The target is transcription initiation factor TFIID subunit 14 from Saccharomyces cerevisiae, or possibly one domain of it: SVKGSVDLEKLAFGLTKLNEDDLVGVVQMVTDNKTPEMNVTNNVEEGEFIIDLYSLPEGLLKSLWDYVKKNT

The starting binder is a nanobody: QVQLQESGGGLVQAGGSLRLSCAASERLDSDYSVGWFRQAPGREREFLAQISISDGKTYYAESVKDRTTISRDNAKNTVYLEMNNLNADDTGIYFCAAREVKFDGKLILRYYWGQGTQVTVSS

The two are predicted to dock like this:
């Protein structure tokens, strides 16, 4: 699906291919810009980080997409 | 659940080399990358190298890339780290980690860590 000119499936695929440093950058970007409307879970005890991409603001999605294109 | 076991640590002379192994308890599918990290006393854990299970693509931390190799033996579910020209700053606990990143309606990132193996470089 698409949100704010960003193809979420392509974004997700790109995110799965990031190297370690760039993935950490994504996690930091999401965390630093977290709002109450975003559905993001950081389950430290289970060692997992879960993002509902559709719940992210369009501006953040665009930033993530630009980041993925630059680093893949 | 993936379990990882590192081996190959110990005492190494300065200028020497190390070769560490990371054995996975089960075959890792294409959603995984395996990385090596280390932690020196009093310092934060440091990324060293990773290899993607899906395509074998490698990525190295800039600080060690000129003397480090990560490789994989798919038949044995084992990933290796080789590092040459060791010095005292390389002393620390070395960890392997399997990183799973998948999309299943949501993006899911998960790490599974080994117990660590001590490497000590004598001067």
């Amino acid at each position: 699906s698409v949100k704010g000119s960003v193809d979420l499936e392509k974004l997700a695929f790109g995110l799965t291919k990031l190297n370690e440093d760039d993935l950490v950058g994504v996690v930091q970007m999401v965390t630093d810009n977290k709002t109450p409307e975003m559905n993001v879970t950081n389950n430290v005890e289970e060692g997992e980080f879960i993002i509902d991409l559709y719940s992210l603001p369009e501006g953040l999605l665009k930033s993530l997409w630009d980041y993925v294109k630059k680093n893949t | 659940q993936v379990q990882l076991q590192e081996s190959g640590g110990g005492l190494v002379q300065a200028g020497g080399s190390l070769r560490l192994s990371c054995a996975a308890s089960e075959r890792l599918d294409s959603d995984y990358s395996v990385g090596w990290f280390r932690q020196a006393p009093g310092r934060e854990r440091e990324f060293l190298a990773q290899i993607s299970i899906s395509d074998g693509k490698t990525y190295y931390a800039e600080s060690v890339k000129d003397r480090t190799t990560i490789s994989r033996d798919n038949a044995k579910n084992t990933v290796y780290l080789e590092m040459n020209n060791l010095n005292a700053d390389d002393t620390g606990i070395y960890f392997c980690a399997a990183r799973e990143v998948k999309f299943d309606g949501k993006l899911i990132l998960r790490y599974y860590w080994g117990q660590g193996t001590q490497v000590t470089v004598s001067s």

Residues are numbered sequentially along each chain, without an antibody scheme. The site combines a target strand, G47 to I51, with a neighbouring helical surface that includes A12, L15, T16, E20, D21 and L23. The binder's CDR3 pairs with the strand through the backbones of L107, L109 and Y111. Its F37, F47, Q50, R99 and Y111 surround the target's E20, while Y59 in CDR2 reaches the target's N19 and D21. All structures and binding effects described here come from computation rather than experiment. Each trial is compared with the reference, the best design up to that point.

The first trial makes the edit R110->Y, and predicted affinity falls sharply. The binder's arginine lies against the target's E48 and forms a salt bridge with it. A bulky, neutral ring may suit this acidic spot poorly, but the variant yields no reliable pose in which to check.

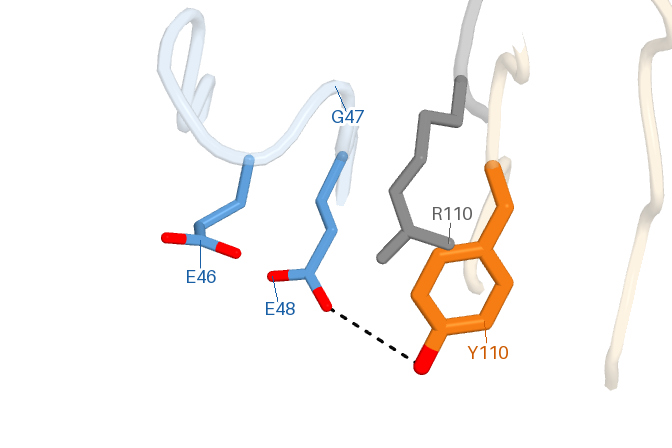
R110->Y near the target's E46, G47 and E48, with the old side chain gray, the new one orange and target residues blue. Each close-up shows one of several predicted models, with close polar atoms joined by dashes; the text counts only contacts that most of the models share.

With Y111->L, predicted affinity also falls steeply. The tyrosine rests on the target's E20 and hydrogen-bonds to it, while its backbone pairs with the target's G47. Leucine cannot supply the side-chain bond, a plausible cause, though again the pose is too uncertain to interpret.

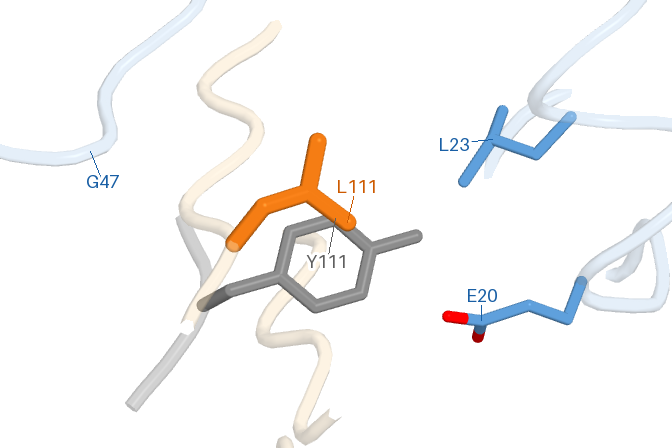
Y111->L beside the target's E20, L23 and G47.

Y59->F + R110->K brings a large fall in predicted affinity. Phenylalanine still covers the target's N19 and D21 but lacks the hydroxyl that bonded to D21. Lysine stays against the target's E48 and forms its salt bridge with E46 instead. This trial alone cannot apportion the loss.

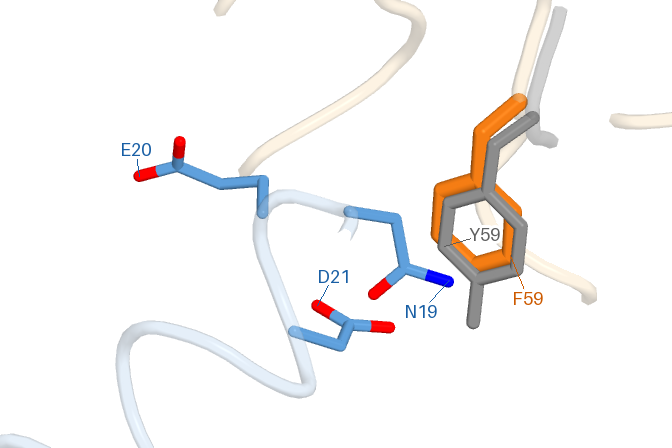
Y59->F with the target's N19, E20 and D21.

Predicted affinity falls a long way with Q50->T. The binder's glutamine touches the target's N19 and E20 and hydrogen-bonds to the E20 backbone. Threonine makes no lasting contact, presumably because it is too short to span the gap.

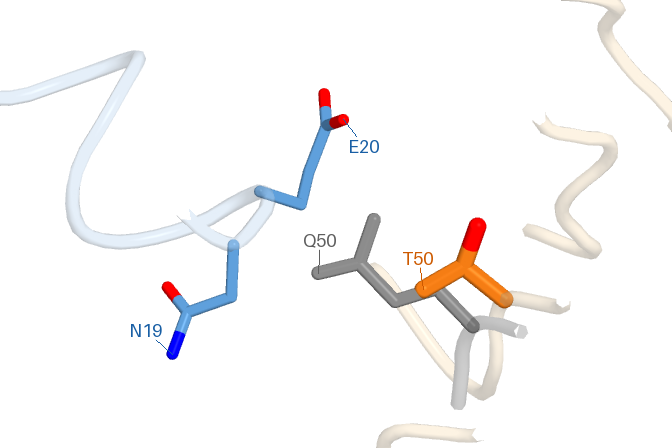
Q50->T facing the target's N19 and E20.

I108->L + R110->K leaves predicted affinity about level, and neither edit is kept. Leucine retains the contact with the target's I50 and adds E48, while lysine touches E48 without a salt bridge. That bridge therefore seems dispensable, unless the leucine compensates. The result also casts suspicion on Y59->F in the earlier pair.

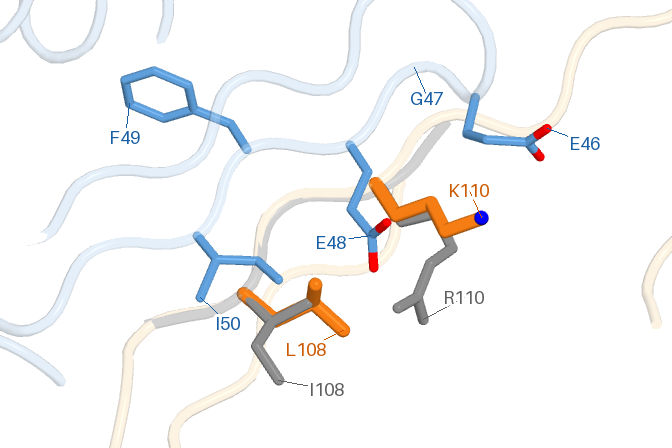
I108->L + R110->K along the target's strand region, E46 to I50.

After F103->Y, predicted affinity rises, and the variant becomes the reference. The ring remains on the target's A12 and now also reaches L53. No new hydrogen bond appears, so the gain may come from slightly broader coverage of this nonpolar patch.

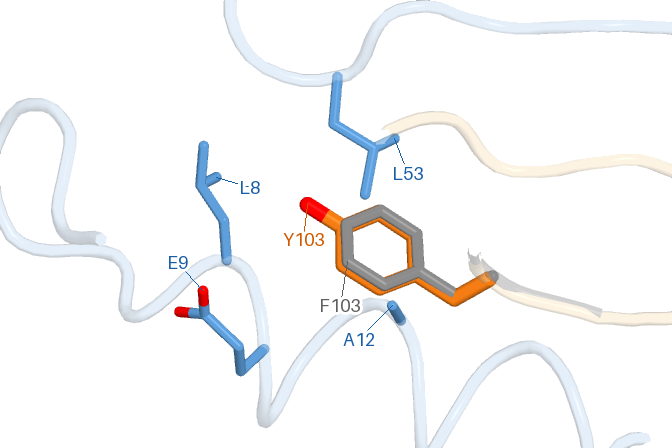
F103->Y among the target's L8, E9, A12 and L53.

Y111->K makes predicted affinity fall. Lysine forms a salt bridge with the target's E20 and keeps the backbone bond to G47, and the binder's S54 gains a hydrogen bond to the target's K17. However, the binder's Q50, Y59 and L109 lose packing against the target's E20, D21 and F49, respectively. Complementary charge apparently cannot replace a ring that both packs and hydrogen-bonds.

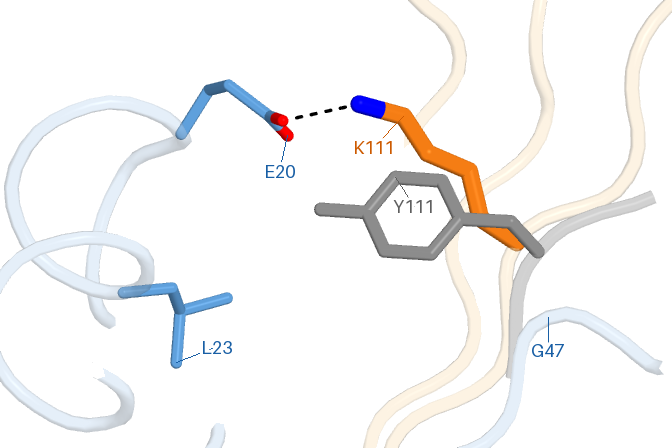
Y111->K near the target's E20, L23 and G47.

For Y59->A, the fall in predicted affinity is large. Alanine still touches the target's N19 but gives up both the packing and the hydrogen bond at D21. As a single edit, it shows directly that the prediction depends on this side chain.

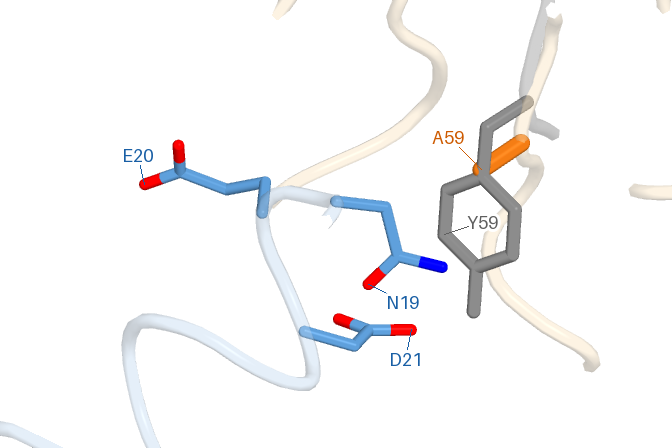
Y59->A opposite the target's N19, E20 and D21.

With S33->T + L107->F, predicted affinity rises, and both edits join the reference. Neither residue at binder position 33, in CDR1, holds a stable contact with the target. Phenylalanine preserves leucine's contacts with the target's L15 and I51, including the backbone bond to I51, and extends to L53. Meanwhile, the binder's Q50 loses packing on the target's E20, and its L109 on L23. Fuller occupation of a hydrophobic pocket is a reasonable explanation, but the two edits are never tested apart.

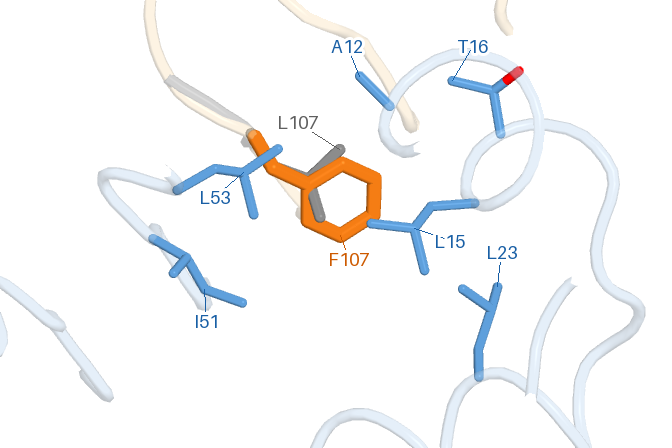
L107->F amid the target's A12, L15, T16, L23, I51 and L53.

Y111->M causes predicted affinity to fall heavily. Methionine keeps only the backbone bond to the target's G47, with no contact to E20, and the binder's Y59 loses its bond to the target's D21. Of the replacements so far, only lysine offers E20 a polar partner, which may explain its milder penalty.

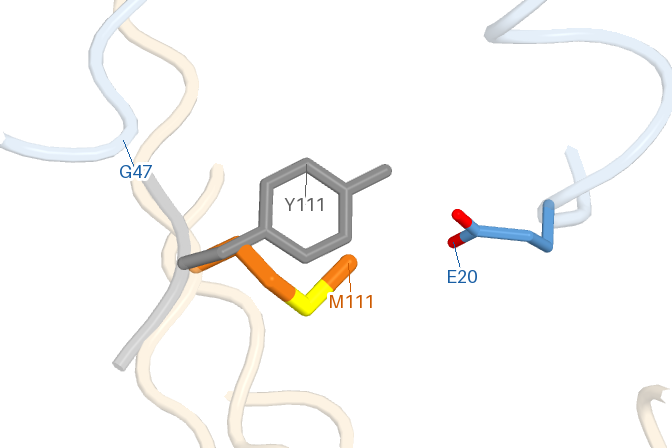
Y111->M with the target's E20 and G47.

Predicted affinity falls markedly on L109->H. Histidine maintains the packing and backbone bond with the target's F49 and even touches L23, although the binder's Y111 stops packing on the target's E20. A polar ring is probably costly to bury among these hydrophobic side chains, however well it reaches them.

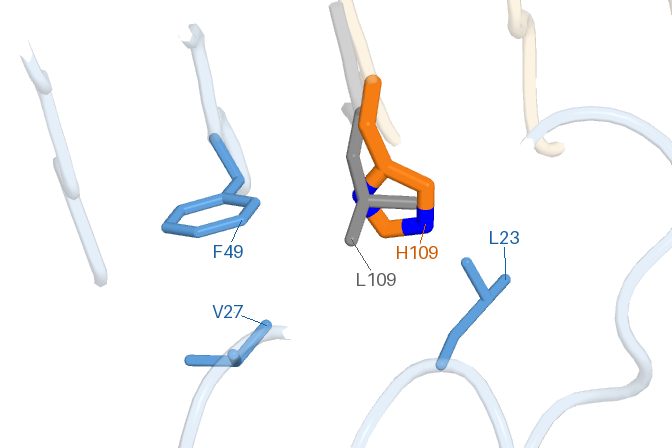
L109->H beside the target's L23, V27 and F49.

The edit F107->Y produces a steep fall in predicted affinity. Tyrosine meets the same target residues, L15, I51 and L53, with the same backbone bond, so the contacts do not explain the result. The hydroxyl may be crowded or buried without a partner, in contrast to the same addition at binder position 103.

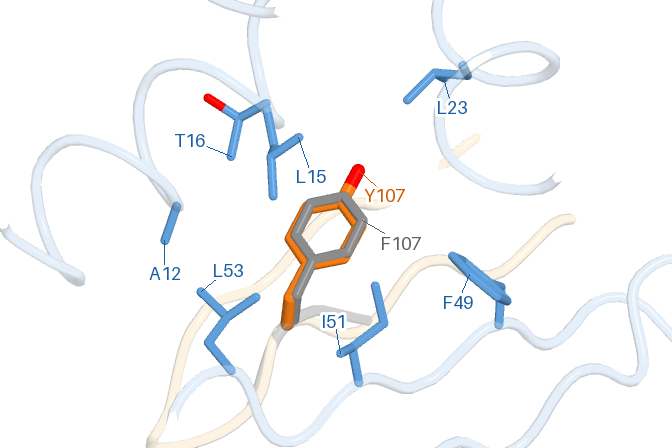
F107->Y surrounded by the target's A12, L15, T16, L23, F49, I51 and L53.

Under Y103->G + R110->Q, predicted affinity falls substantially. Glycine only grazes the target's A12 and leaves L53. Glutamine trades the salt bridge for hydrogen bonds to the backbone of the target's E46 and G47, while still touching E48. The binder's G105 gains a backbone bond to the target's L53, and its K106 loses contact with I50. The missing ring, the missing charge or a more flexible loop could each contribute.

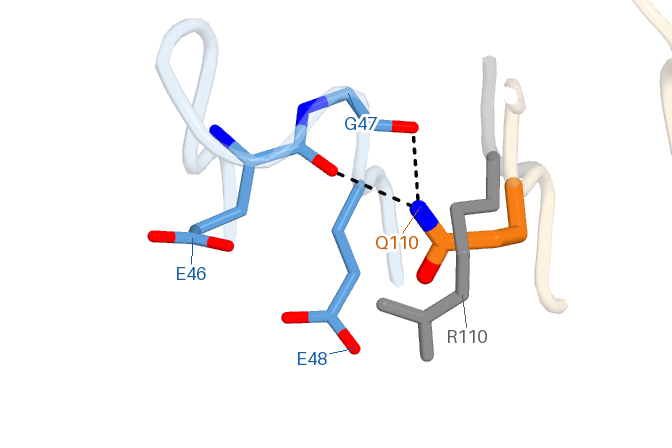
R110->Q near the target's E46, G47 and E48.

Y59->V sends predicted affinity into a sharp fall. Valine scarcely meets the target's N19 and does not reach D21. Like alanine, it seems to lack the length and the hydrogen-bond donor that this spot calls for.

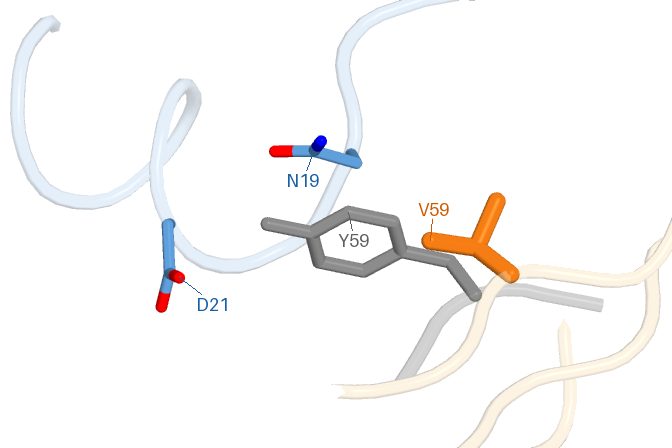
Y59->V opposite the target's N19 and D21.

When F107->Y + Y111->L are combined, predicted affinity falls far below the reference. The pose shifts: the backbone of binder residue 107 pairs with the target's L53 instead of I51, and that of 111 with F49 instead of G47, a slip of two residues along the strand. The new tyrosine moves onto the target's L8, E9 and A12, while the binder's Y103 loses its contacts and Y59 its bond to the target's D21. New contacts from the binder's Q1, R99 and A12-facing V101 evidently do not compensate for two edits that were each unfavorable alone.

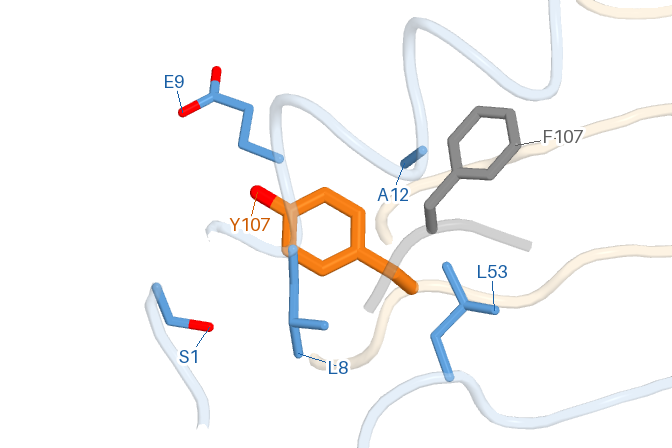
F107->Y, with the old binder laid onto the new pose, near the target's S1, L8, E9, A12 and L53.

Y59->E + L109->I results in a large fall in predicted affinity. Glutamate hydrogen-bonds to the target's N19 but abandons D21, whose like charge may repel it. Isoleucine keeps leucine's packing and backbone bond with the target's F49. The other results at position 59 implicate the glutamate, although a cost from the isoleucine cannot be excluded.

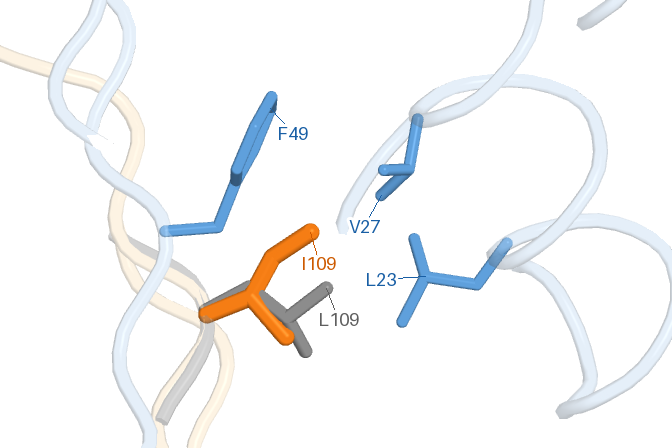
L109->I next to the target's L23, V27 and F49.

With V101->A, predicted affinity rises, and the edit is kept. Alanine touches the target's T16, as valine did. The binder's F107 now reaches T16 too, and its L109 regains the target's L23, while Y103 loses L53. The smaller side chain may let the loop settle closer to the helical surface.

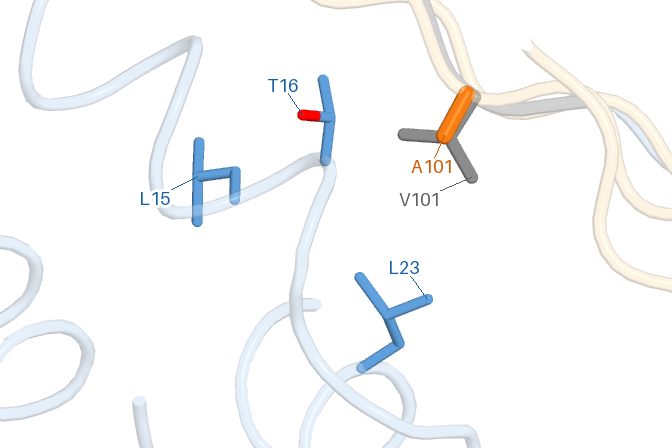
V101->A near the target's L15, T16 and L23.

The best design overall carries S33->T + V101->A + F103->Y + L107->F. Its modelled interface is confident, and its predicted affinity is far above that of the start: QVQLQESGGGLVQAGGSLRLSCAASERLDSDYTVGWFRQAPGREREFLAQISISDGKTYYAESVKDRTTISRDNAKNTVYLEMNNLNADDTGIYFCAAREAKYDGKFILRYYWGQGTQVTVSS

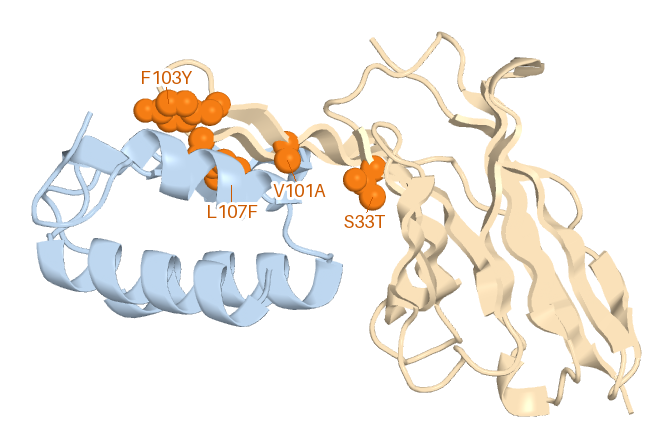
The final complex, with the target pale blue, the binder pale orange and side chains that differ from the start as orange spheres.

For this target, the predictions favor a CDR3 whose positions 107, 109 and 111 pair with the target's I51, F49 and G47 in that register. The hydrophobic face suits phenylalanine at binder position 107 and leucine at 109, with tyrosine at 103 and a small alanine at 101 alongside. The acidic patch at the target's E20 and D21 favors long hydrogen-bond donors, namely the binder's Q50, Y59 and Y111. The binder's F37, F47 and R99 also engage E20 but are untested. Position 110 suits arginine, with lysine tolerated alongside L108, so length and positive charge may matter more than a particular salt bridge. The predictions argue against adding polar groups at 107 or 109, shortening 50, placing tyrosine at 110, and any of the tested replacements for the tyrosines at 59 and 111.